Reading a nanobody interface on a TetR-type domain, one edit at a time

The target is an HTH tetR-type domain-containing protein from Rubrobacter, and the surface covered by the binder is mostly helical. Greasy side chains form its middle, acidic ones line much of its edge, and a basic residue lies further out. Proteins of the TetR family are typically transcription regulators that bind DNA. The binder is a nanobody, a single antibody domain that reaches its target mainly through three loops, CDR1, CDR2 and CDR3. Every structure and every outcome described here is a model's prediction, not a laboratory result.

Target sequence: MARRTDPEKRERILESARRVFLEDGYEGARVAKIAAGAGVAVGTLYLYFDSKDAIAGALTERFFEKISDRVVPMFADLSTPQRIEAVVDAALAVAEEERVLFEIEKLPERSAQSFREQMVGALAESLEEQGLPPNLLPGDAPVLANLLASLMERAIYECLVWRTGDIGRYRRILKRIFVRLLLDRAPV
Starting nanobody sequence: QVQLQESGGGLVQAGGSLRLSCAASGSTLTIVRMGWYRQAPGKQRELLASISFFGFADYADSVKDRFTISRDNAKNTVYLQINSLKPEDTAVYYCNSEVKTADGEGYDYWGQGTQVTVSS

Modelled complex:
């Protein structure tokens, strides 16, 4: 009988790793401490992950899964300020939950090129389908989506990685910028 | 609402390969994950592979070495490459999409299924 991995144990290992990476940094994190925090033997942990790097990769996957589950679907309806503001809140919430990735991977630069392209593409498609903002030239939606993503990324780095920005202020200002950029009806 | 259309099934000799396709239409921006399941007569439907919007795949242990799932977001299509087919792989293969609305409500949508028959 083949032994199968247990999704519950896998999740416990990932949660322990998140804590240990945040507490000790990536370089200082030890697999033995991760295993102890998950309530498993080191040998058991190696049934799930070959290395510390493999664990970090799985945390990266979890971040992208949370974005696809909680943020990307919101792009389907950006017709009100409340819905646009909810996107900002959801994106910051996921980033805070997974901030370890920004500390260990410098996430936007290394692991996220394909992720950024897909997320920007989905947002651009949504803007085009919904006609947002009014009077946007047909080829400009991808550029606008990319710039909006860059603003969000900058806020994440300032507030969660460098710790030089006030997340409450960034959240408020991001919401105002996004609502005004997407819903502004000012005449030309 | 999401509609799924499978294709690529058929009769194949043991050791052969097939590529199944599942094209999604409708509110496809809400699809967070797509997957392939199969059901043999008298058996429970089993998950074989799934793939997230960002391309992260998971596989059942029973098929991990032989099956490959992939996704083309531009075409809203998911593929299952099935290699080294065995008679026990004979089943109806179903595509599934996990959908989450802009309001956060979750739904599953299923295709009608495509028959795969592996002859010895």
């Amino acid at each position: 009988m083949a032994r199968r991995t247990d999704p519950e144990k896998r999740e416990r290992i990932l949660e322990s790793a998140r804590r240990v990476f945040l507490e000790d940094g990536y370089e200082g994190a030890r697999v033995a401490k991760i295993a102890a925090g998950a309530g498993v033997a080191v040998g058991t942990l190696y049934l799930y992950f070959d290395s510390k790097d493999a664990i970090a990769g799985a945390l990266t996957e979890r971040f992208f899964e949370k974005i696809s589950d909680r943020v990307v679907p919101m792009f389907a309806d950006l017709s009100t300020p409340q819905r646009i503001e909810a996107v900002v809140d959801a994106a910051l919430a996921v980033a805070e939950e997974e901030r370890v990735l920004f500390e260990i991977e410098k996430l936007p630069e290394r692991s996220a090129q394909s992720f950024r392209e897909q997320m920007v593409g989905a947002l651009a498609e949504s803007l085009e389908e919904q006609g947002l903002p009014p009077n946007l030239l047909p080829g400009d939606a991808p550029v606008l989506a990319n710039l909006l993503a860059s603003l969000m990324e900058r806020a994440i780095y300032e507030c969660l990685v460098w710790r030089t920005g006030d997340i409450g202020r960034y959240r408020r200002i991001l919401k105002r910028i996004f609502v005004r950029l997407l819903l502004d009806r000012a005449p030309v | 609402q999401v509609q799924l259309q499978e294709s690529g099934g058929g009769l194949v000799q043991a050791g052969g390969s097939l590529r199944l396709s599942c094209a999604a239409s409708g509110s496809t921006l809400t699809i967070v994950r797509m997957g392939w399941y199969r059901q043999a007569p008298g058996k429970q439907r089993e998950l074989l592979a799934s793939i997230s919007f960002f391309g992260f795949a998971d596989y059942a242990d029973s098929v991990k070495d032989r099956f490959t799932i992939s996704r083309d977001n531009a075409k809203n299509t998911v593929y299952l490459q099935i290699n080294s087919l065995k008679p026990e792989d004979t089943a109806v293969y179903y595509c599934n999409s996990e959908v989450k609305t802009a309001d956060g409500e979750g739904y599953d949508y299923w295709g009608q299924g495509t028959q795969v028959t592996v002859s010895s």

Residues are numbered sequentially along each chain, not by an antibody scheme. On the target, F64, I67, V72, F115 and M119 supply the greasy middle, E61, E65 and D69 the acidic side chains, and R83 the basic one. In the starting nanobody, F53, F54 and F56 of CDR2 were modelled against the greasy area. R33 of CDR1 paired with the target's E65, while K100 and D103 of CDR3 paired with its D69 and R83. The starting design was the first reference, and each trial changed the reference of that moment.

Trial 1 made the edit E98→Y in CDR3. It ranked about level with the reference, which stayed in place. E98 had no steady partner on the target, and Y98 only grazed the target's D69. An uncomfortable closeness between the binder's D58 and the target's E61, both negative, also disappeared, yet with no visible benefit. So little new contact probably explains so little change.

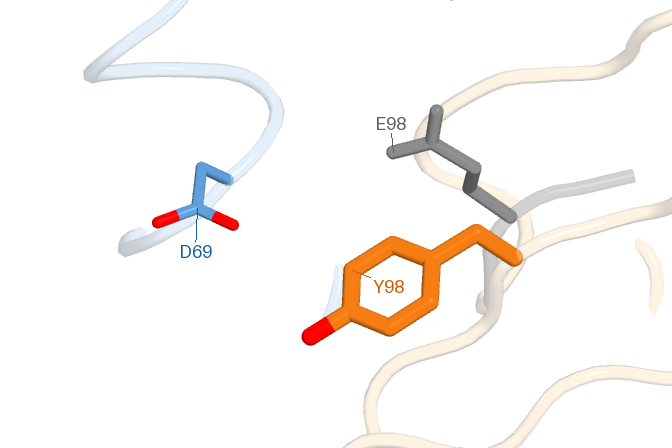
Close-up of E98→Y near the target's D69, with the old side chain in gray, the new one in orange and the target's residues in blue. Each close-up shows one of several predicted models, with close polar atoms joined by dashes; a bond that most other predictions lack is treated as absent in the text.

Trial 2 made the edit S52→G in CDR2. It ranked better and became the reference, so affinity is expected to be enhanced. S52 had hydrogen-bonded to the target's E65, whereas G52, with no side chain, made only slight contact there. The gain came despite a lost hydrogen bond, perhaps because a smaller residue suits this crowded spot beside R33's salt bridge.

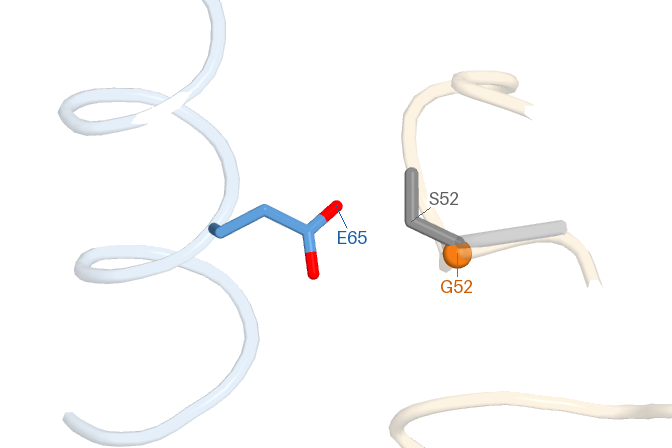
Close-up of S52→G beside the target's E65.

Trial 3 made the edit F56→R, also in CDR2. It ranked far worse, and the reference was kept. F56 had rested against the target's E61 and F64; with R56, the model could not settle on a trustworthy binding arrangement. Arginine might have been attracted to the acidic E61, but its charge probably sat poorly against the greasy F64.

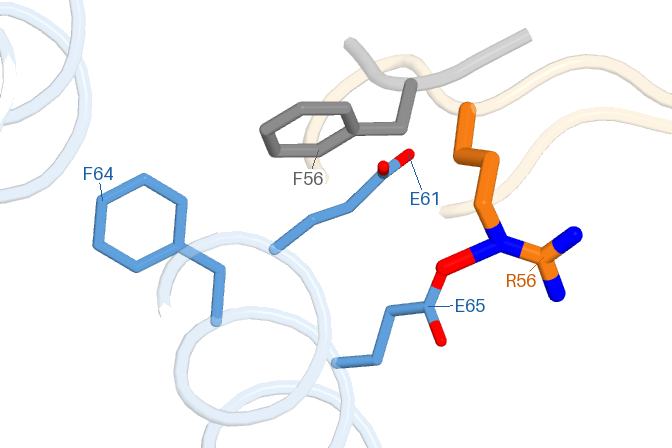
Close-up of F56→R by the target's E61, F64 and E65.

Trial 4 made the edit V99→A in CDR3. It ranked better and was carried forward as the new reference. Neither V99 nor A99 had a steady contact with the target, so any effect was indirect. Elsewhere, the binder's T30 now met the target's P73, F53 met A122 and F56 met F115, while L29 let go of A122, E125 and S126. These shifts accompanied the gain but do not prove its cause.

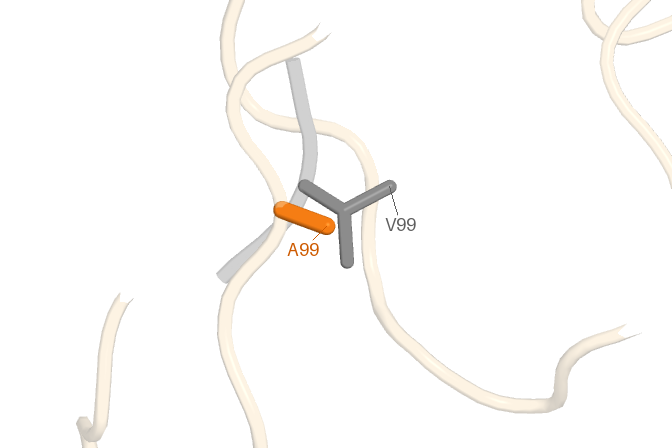
Close-up of V99→A, where no target residue is near enough to be drawn.

Trial 5 made the edit F54→S in CDR2. It ranked far worse, so the reference did not change. F54 had been buried among the target's F64, I67, S68, F115, Q118 and M119, and S54 left the model without a convincing pose. Serine is small and polar, and probably could not fill a greasy site made for a large ring.

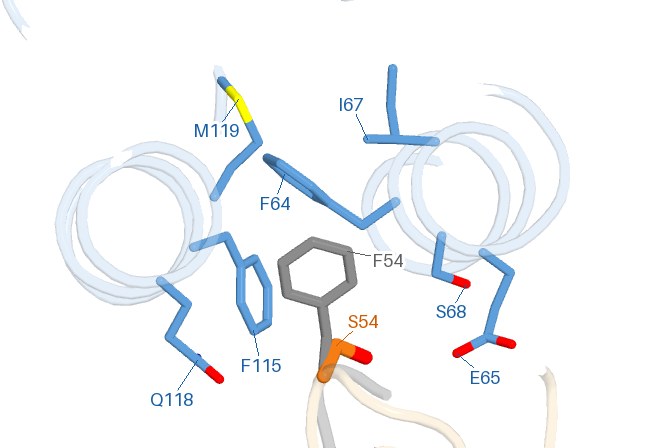
Close-up of F54→S, laid onto the reference's pose, with the target's F64, I67, F115 and M119 among the residues drawn.

Trial 6 made the edit G52→Y, at the CDR2 position already changed to glycine. The result ranked far worse and is expected to reduce affinity; G52 stayed. Y52 did press against the target's E65, but the salt bridge from the binder's R33 to that same glutamate was lost. The bulky ring probably competed with R33 for E65, a poor exchange of charge pairing for simple contact.

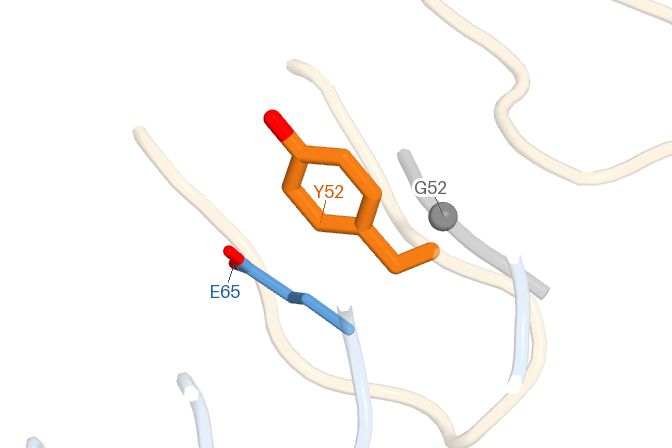
Close-up of G52→Y against the target's E65.

Trial 7 made the edit R33→Y in CDR1. It ranked far worse, and the reference stood. R33 had held a salt bridge with the target's E65, while Y33 gave no reliable predicted pose. Tyrosine carries no positive charge with which to answer the glutamate, which is the likeliest reason.

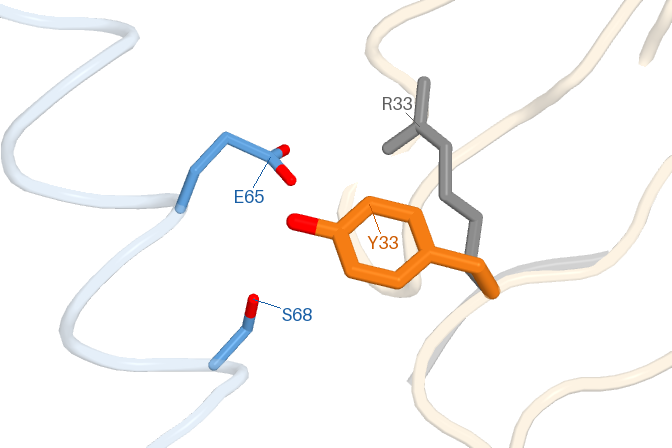
Close-up of R33→Y, laid onto the reference's pose, by the target's E65 and S68.

Trial 8 made the edit F54→N, returning to the CDR2 residue buried in the greasy area. Again the variant ranked far worse and was dropped. The contacts of F54 with the target's F64, I67, S68, F115, Q118 and M119 had no dependable replacement, since the model was unsure where the binder would sit. Asparagine, like serine, is polar and has no ring, so it probably suits these surroundings badly.

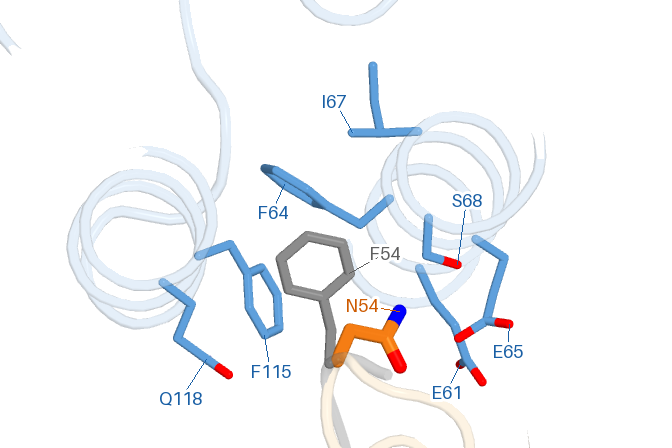
Close-up of F54→N, laid onto the reference's pose, with the target's F64, I67, F115 and Q118 among the residues drawn.

Trial 9 made the edit F56→V in CDR2. This one ranked better and became the reference. F56 had touched the target's E61, F64 and F115; V56 kept E61 and F64, gave up F115 and gained E65. The closeness of the binder's D58 to the target's E61 was relieved as well, although the same relief brought no gain in trial 1. A compact greasy side chain probably fits here while still covering F64.

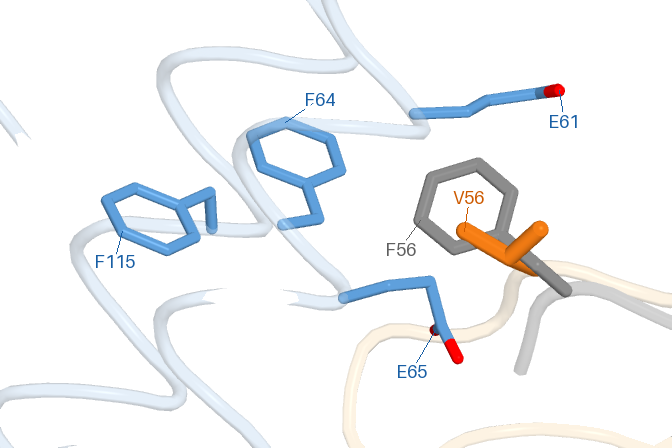
Close-up of F56→V among the target's E61, F64, E65 and F115.

Trial 10 made the edit T101→V in CDR3. It ranked far worse, leaving the reference as it was. Both T101 and V101 touched the target's P73 only lightly, so the contacts do not explain the size of the loss. Valine is close to threonine in size but lacks its hydroxyl group, which hints that polarity matters here.

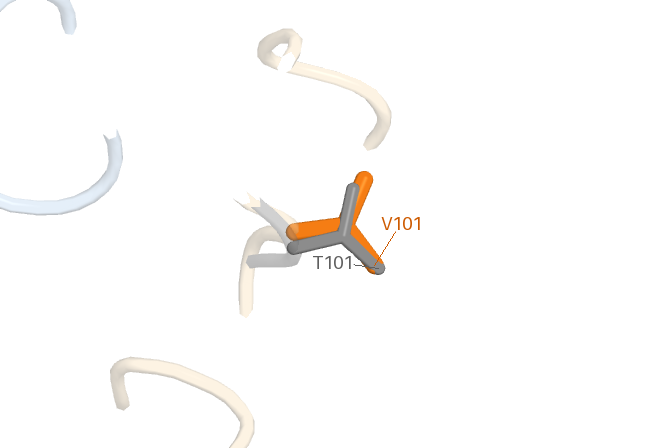
Close-up of T101→V, with no target residue near enough to be drawn.

Trial 11 made the edit F53→R in CDR2. The variant ranked far worse and was not kept. F53 had lain against the target's V72 and A122, and R53 yielded no pose the model could trust. Both of those partners are nonpolar, so a charged side chain probably had nothing there to offset the cost of burying it.

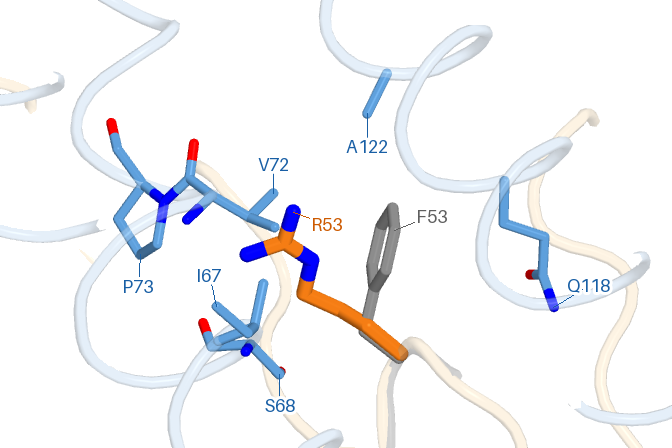
Close-up of F53→R, laid onto the reference's pose, with the target's V72, Q118 and A122 among the residues drawn.

Trial 12 made the edit R33→Y once more, this time in a reference that carried V56. It ranked far worse, as before, and R33 was retained. The salt bridge to the target's E65 again had no modelled substitute. The need for a positive charge in CDR1 therefore seems not to depend on whether position 56 holds phenylalanine or valine.

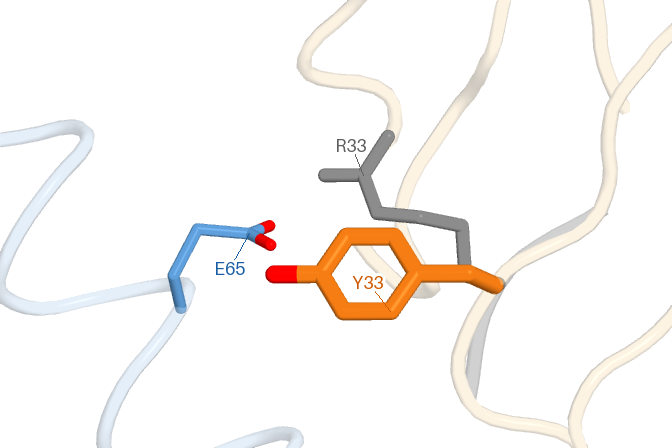
Close-up of R33→Y in the V56 background, laid onto the reference's pose, by the target's E65.

Trial 13 made the edit F54→W in CDR2. It ranked far worse, and the reference remained. W54 kept most of the contacts of F54, losing the target's I67 and adding a hydrogen bond to the backbone of F64. Around it, however, the binder's F53 left A122 for S68, and V56 left F64. The larger ring system probably crowded its neighbors, at a price the added bond did not repay.

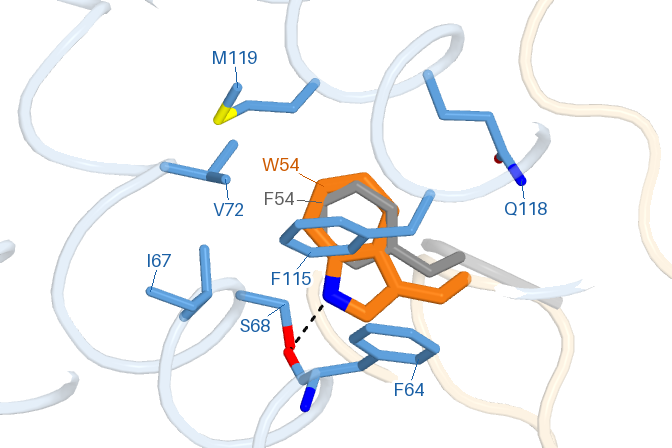
Close-up of F54→W among the target's F64, I67, V72, F115 and M119.

Trial 14 made the edit R33→D in CDR1. It ranked far worse and was set aside. Where R33 had paired with the target's E65, D33 left the model with no clear placement. Aspartate is negative, as is glutamate, so attraction was probably replaced by repulsion.

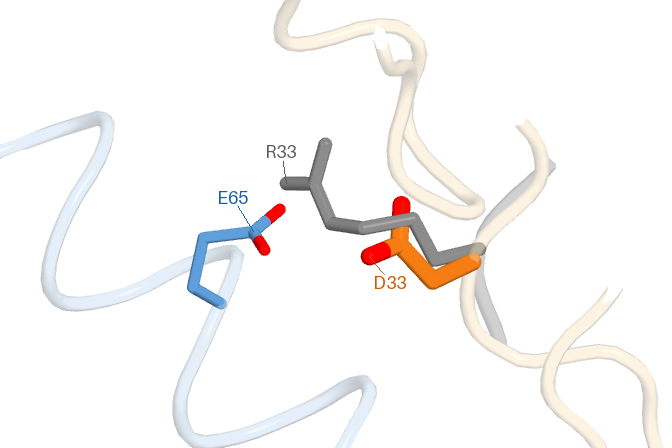
Close-up of R33→D, laid onto the reference's pose, by the target's E65.

Trial 15 made the edit T101→I in CDR3. It ranked far worse, and T101 was kept. The light touch on the target's P73 vanished. The binder's L29 gained A76 and S126, and F53 gained Q118, but T30 lost P73 and A102 lost both A76 and D77. Isoleucine is bulkier than threonine and has no hydroxyl, and either difference could have disturbed the loop.

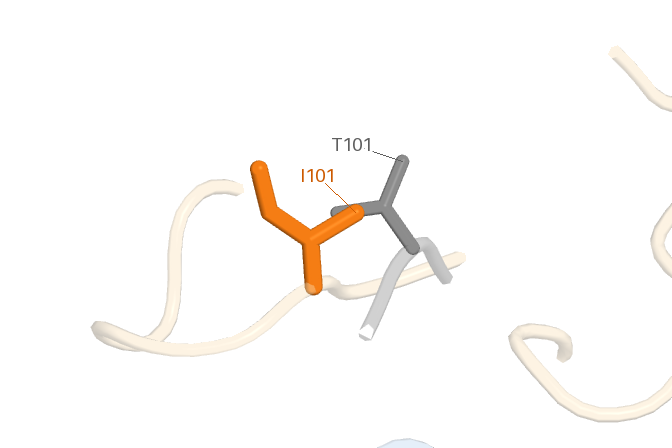
Close-up of T101→I, with no target residue near enough to be drawn.

Trial 16 made the edit V56→R in CDR2. It ranked far worse, and the reference held. V56 had covered the target's E61, F64 and E65, whereas R56 only skimmed E65, and the whole binder was modelled in a different pose. As with the earlier arginine at this position, a charged side chain was probably a poor match for F64.

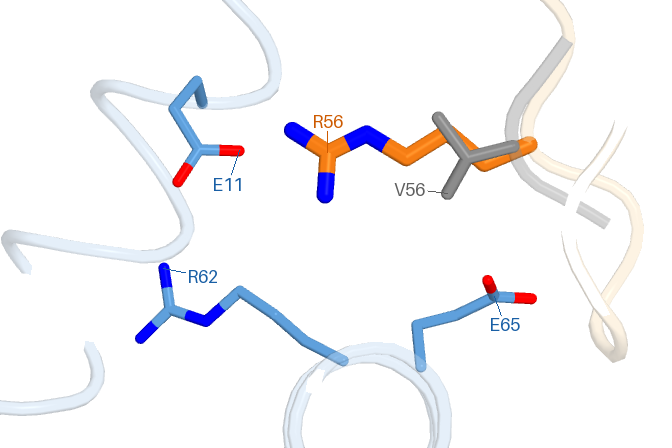
Close-up of V56→R, with the old binder laid onto the new pose, near the target's E11, R62 and E65.

Trial 17 made the edit F54→Y in CDR2. It ranked far worse, so F54 stayed. Tyrosine is phenylalanine plus one hydroxyl group, yet the model lost confidence in the pose that had placed F54 among the target's F64, I67, S68, V72, F115, Q118 and M119. Adding a polar group to a largely greasy site is the probable cause.

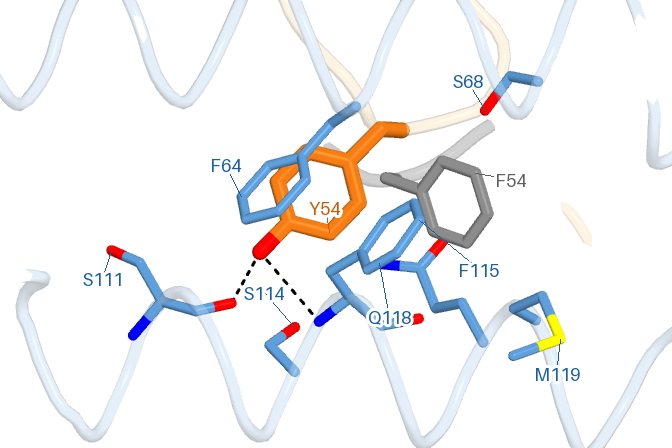
Close-up of F54→Y, with the target's F64, F115, Q118 and M119 among the residues drawn.

The best design overall was thus the reference set in trial 9, which carries S52→G, V99→A and F56→V. It ranked far better than the starting nanobody, though the model was only moderately confident in its interface.

Final nanobody sequence: QVQLQESGGGLVQAGGSLRLSCAASGSTLTIVRMGWYRQAPGKQRELLASIGFFGVADYADSVKDRFTISRDNAKNTVYLQINSLKPEDTAVYYCNSEAKTADGEGYDYWGQGTQVTVSS

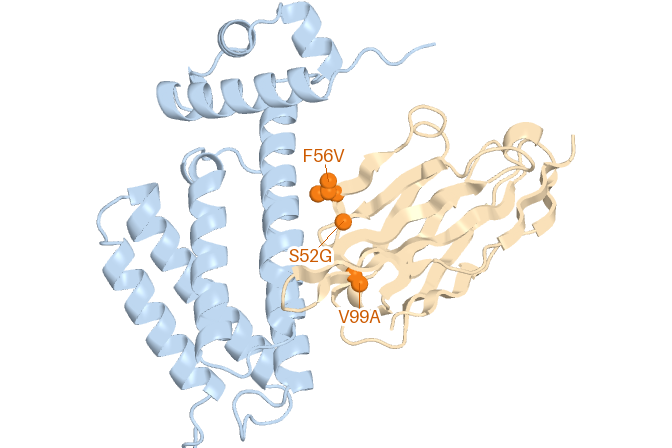
The whole final complex, with the target in pale blue, the binder in pale orange and the side chains that differ from the start shown as orange spheres.

For this target, the predictions favor a greasy center framed by matched charges. F54 carries the middle of the interface, and serine, asparagine, tryptophan and tyrosine all ranked far worse there, so the site seems to want phenylalanine itself. F53 should stay greasy, since arginine failed beside V72 and A122. Position 56 also wants a greasy side chain, with valine favored over phenylalanine and arginine rejected twice. At position 33, a positive charge facing the target's E65 looks essential. Position 52, next to that pairing, should stay small: glycine ranked above serine, and tyrosine came at the cost of the salt bridge.

In CDR3, alanine is favored over valine at position 99, and threonine should be kept at 101, though the contacts fully explain neither preference. Position 98 seems tolerant. K100 with the target's D69, D103 with its R83 and N73 with its Q118 are modelled as useful pairings, but no trial changed them, so their importance remains untested. What to avoid is plainer: charged or polar side chains against the greasy center, bulk beside R33, and a negative charge facing E65.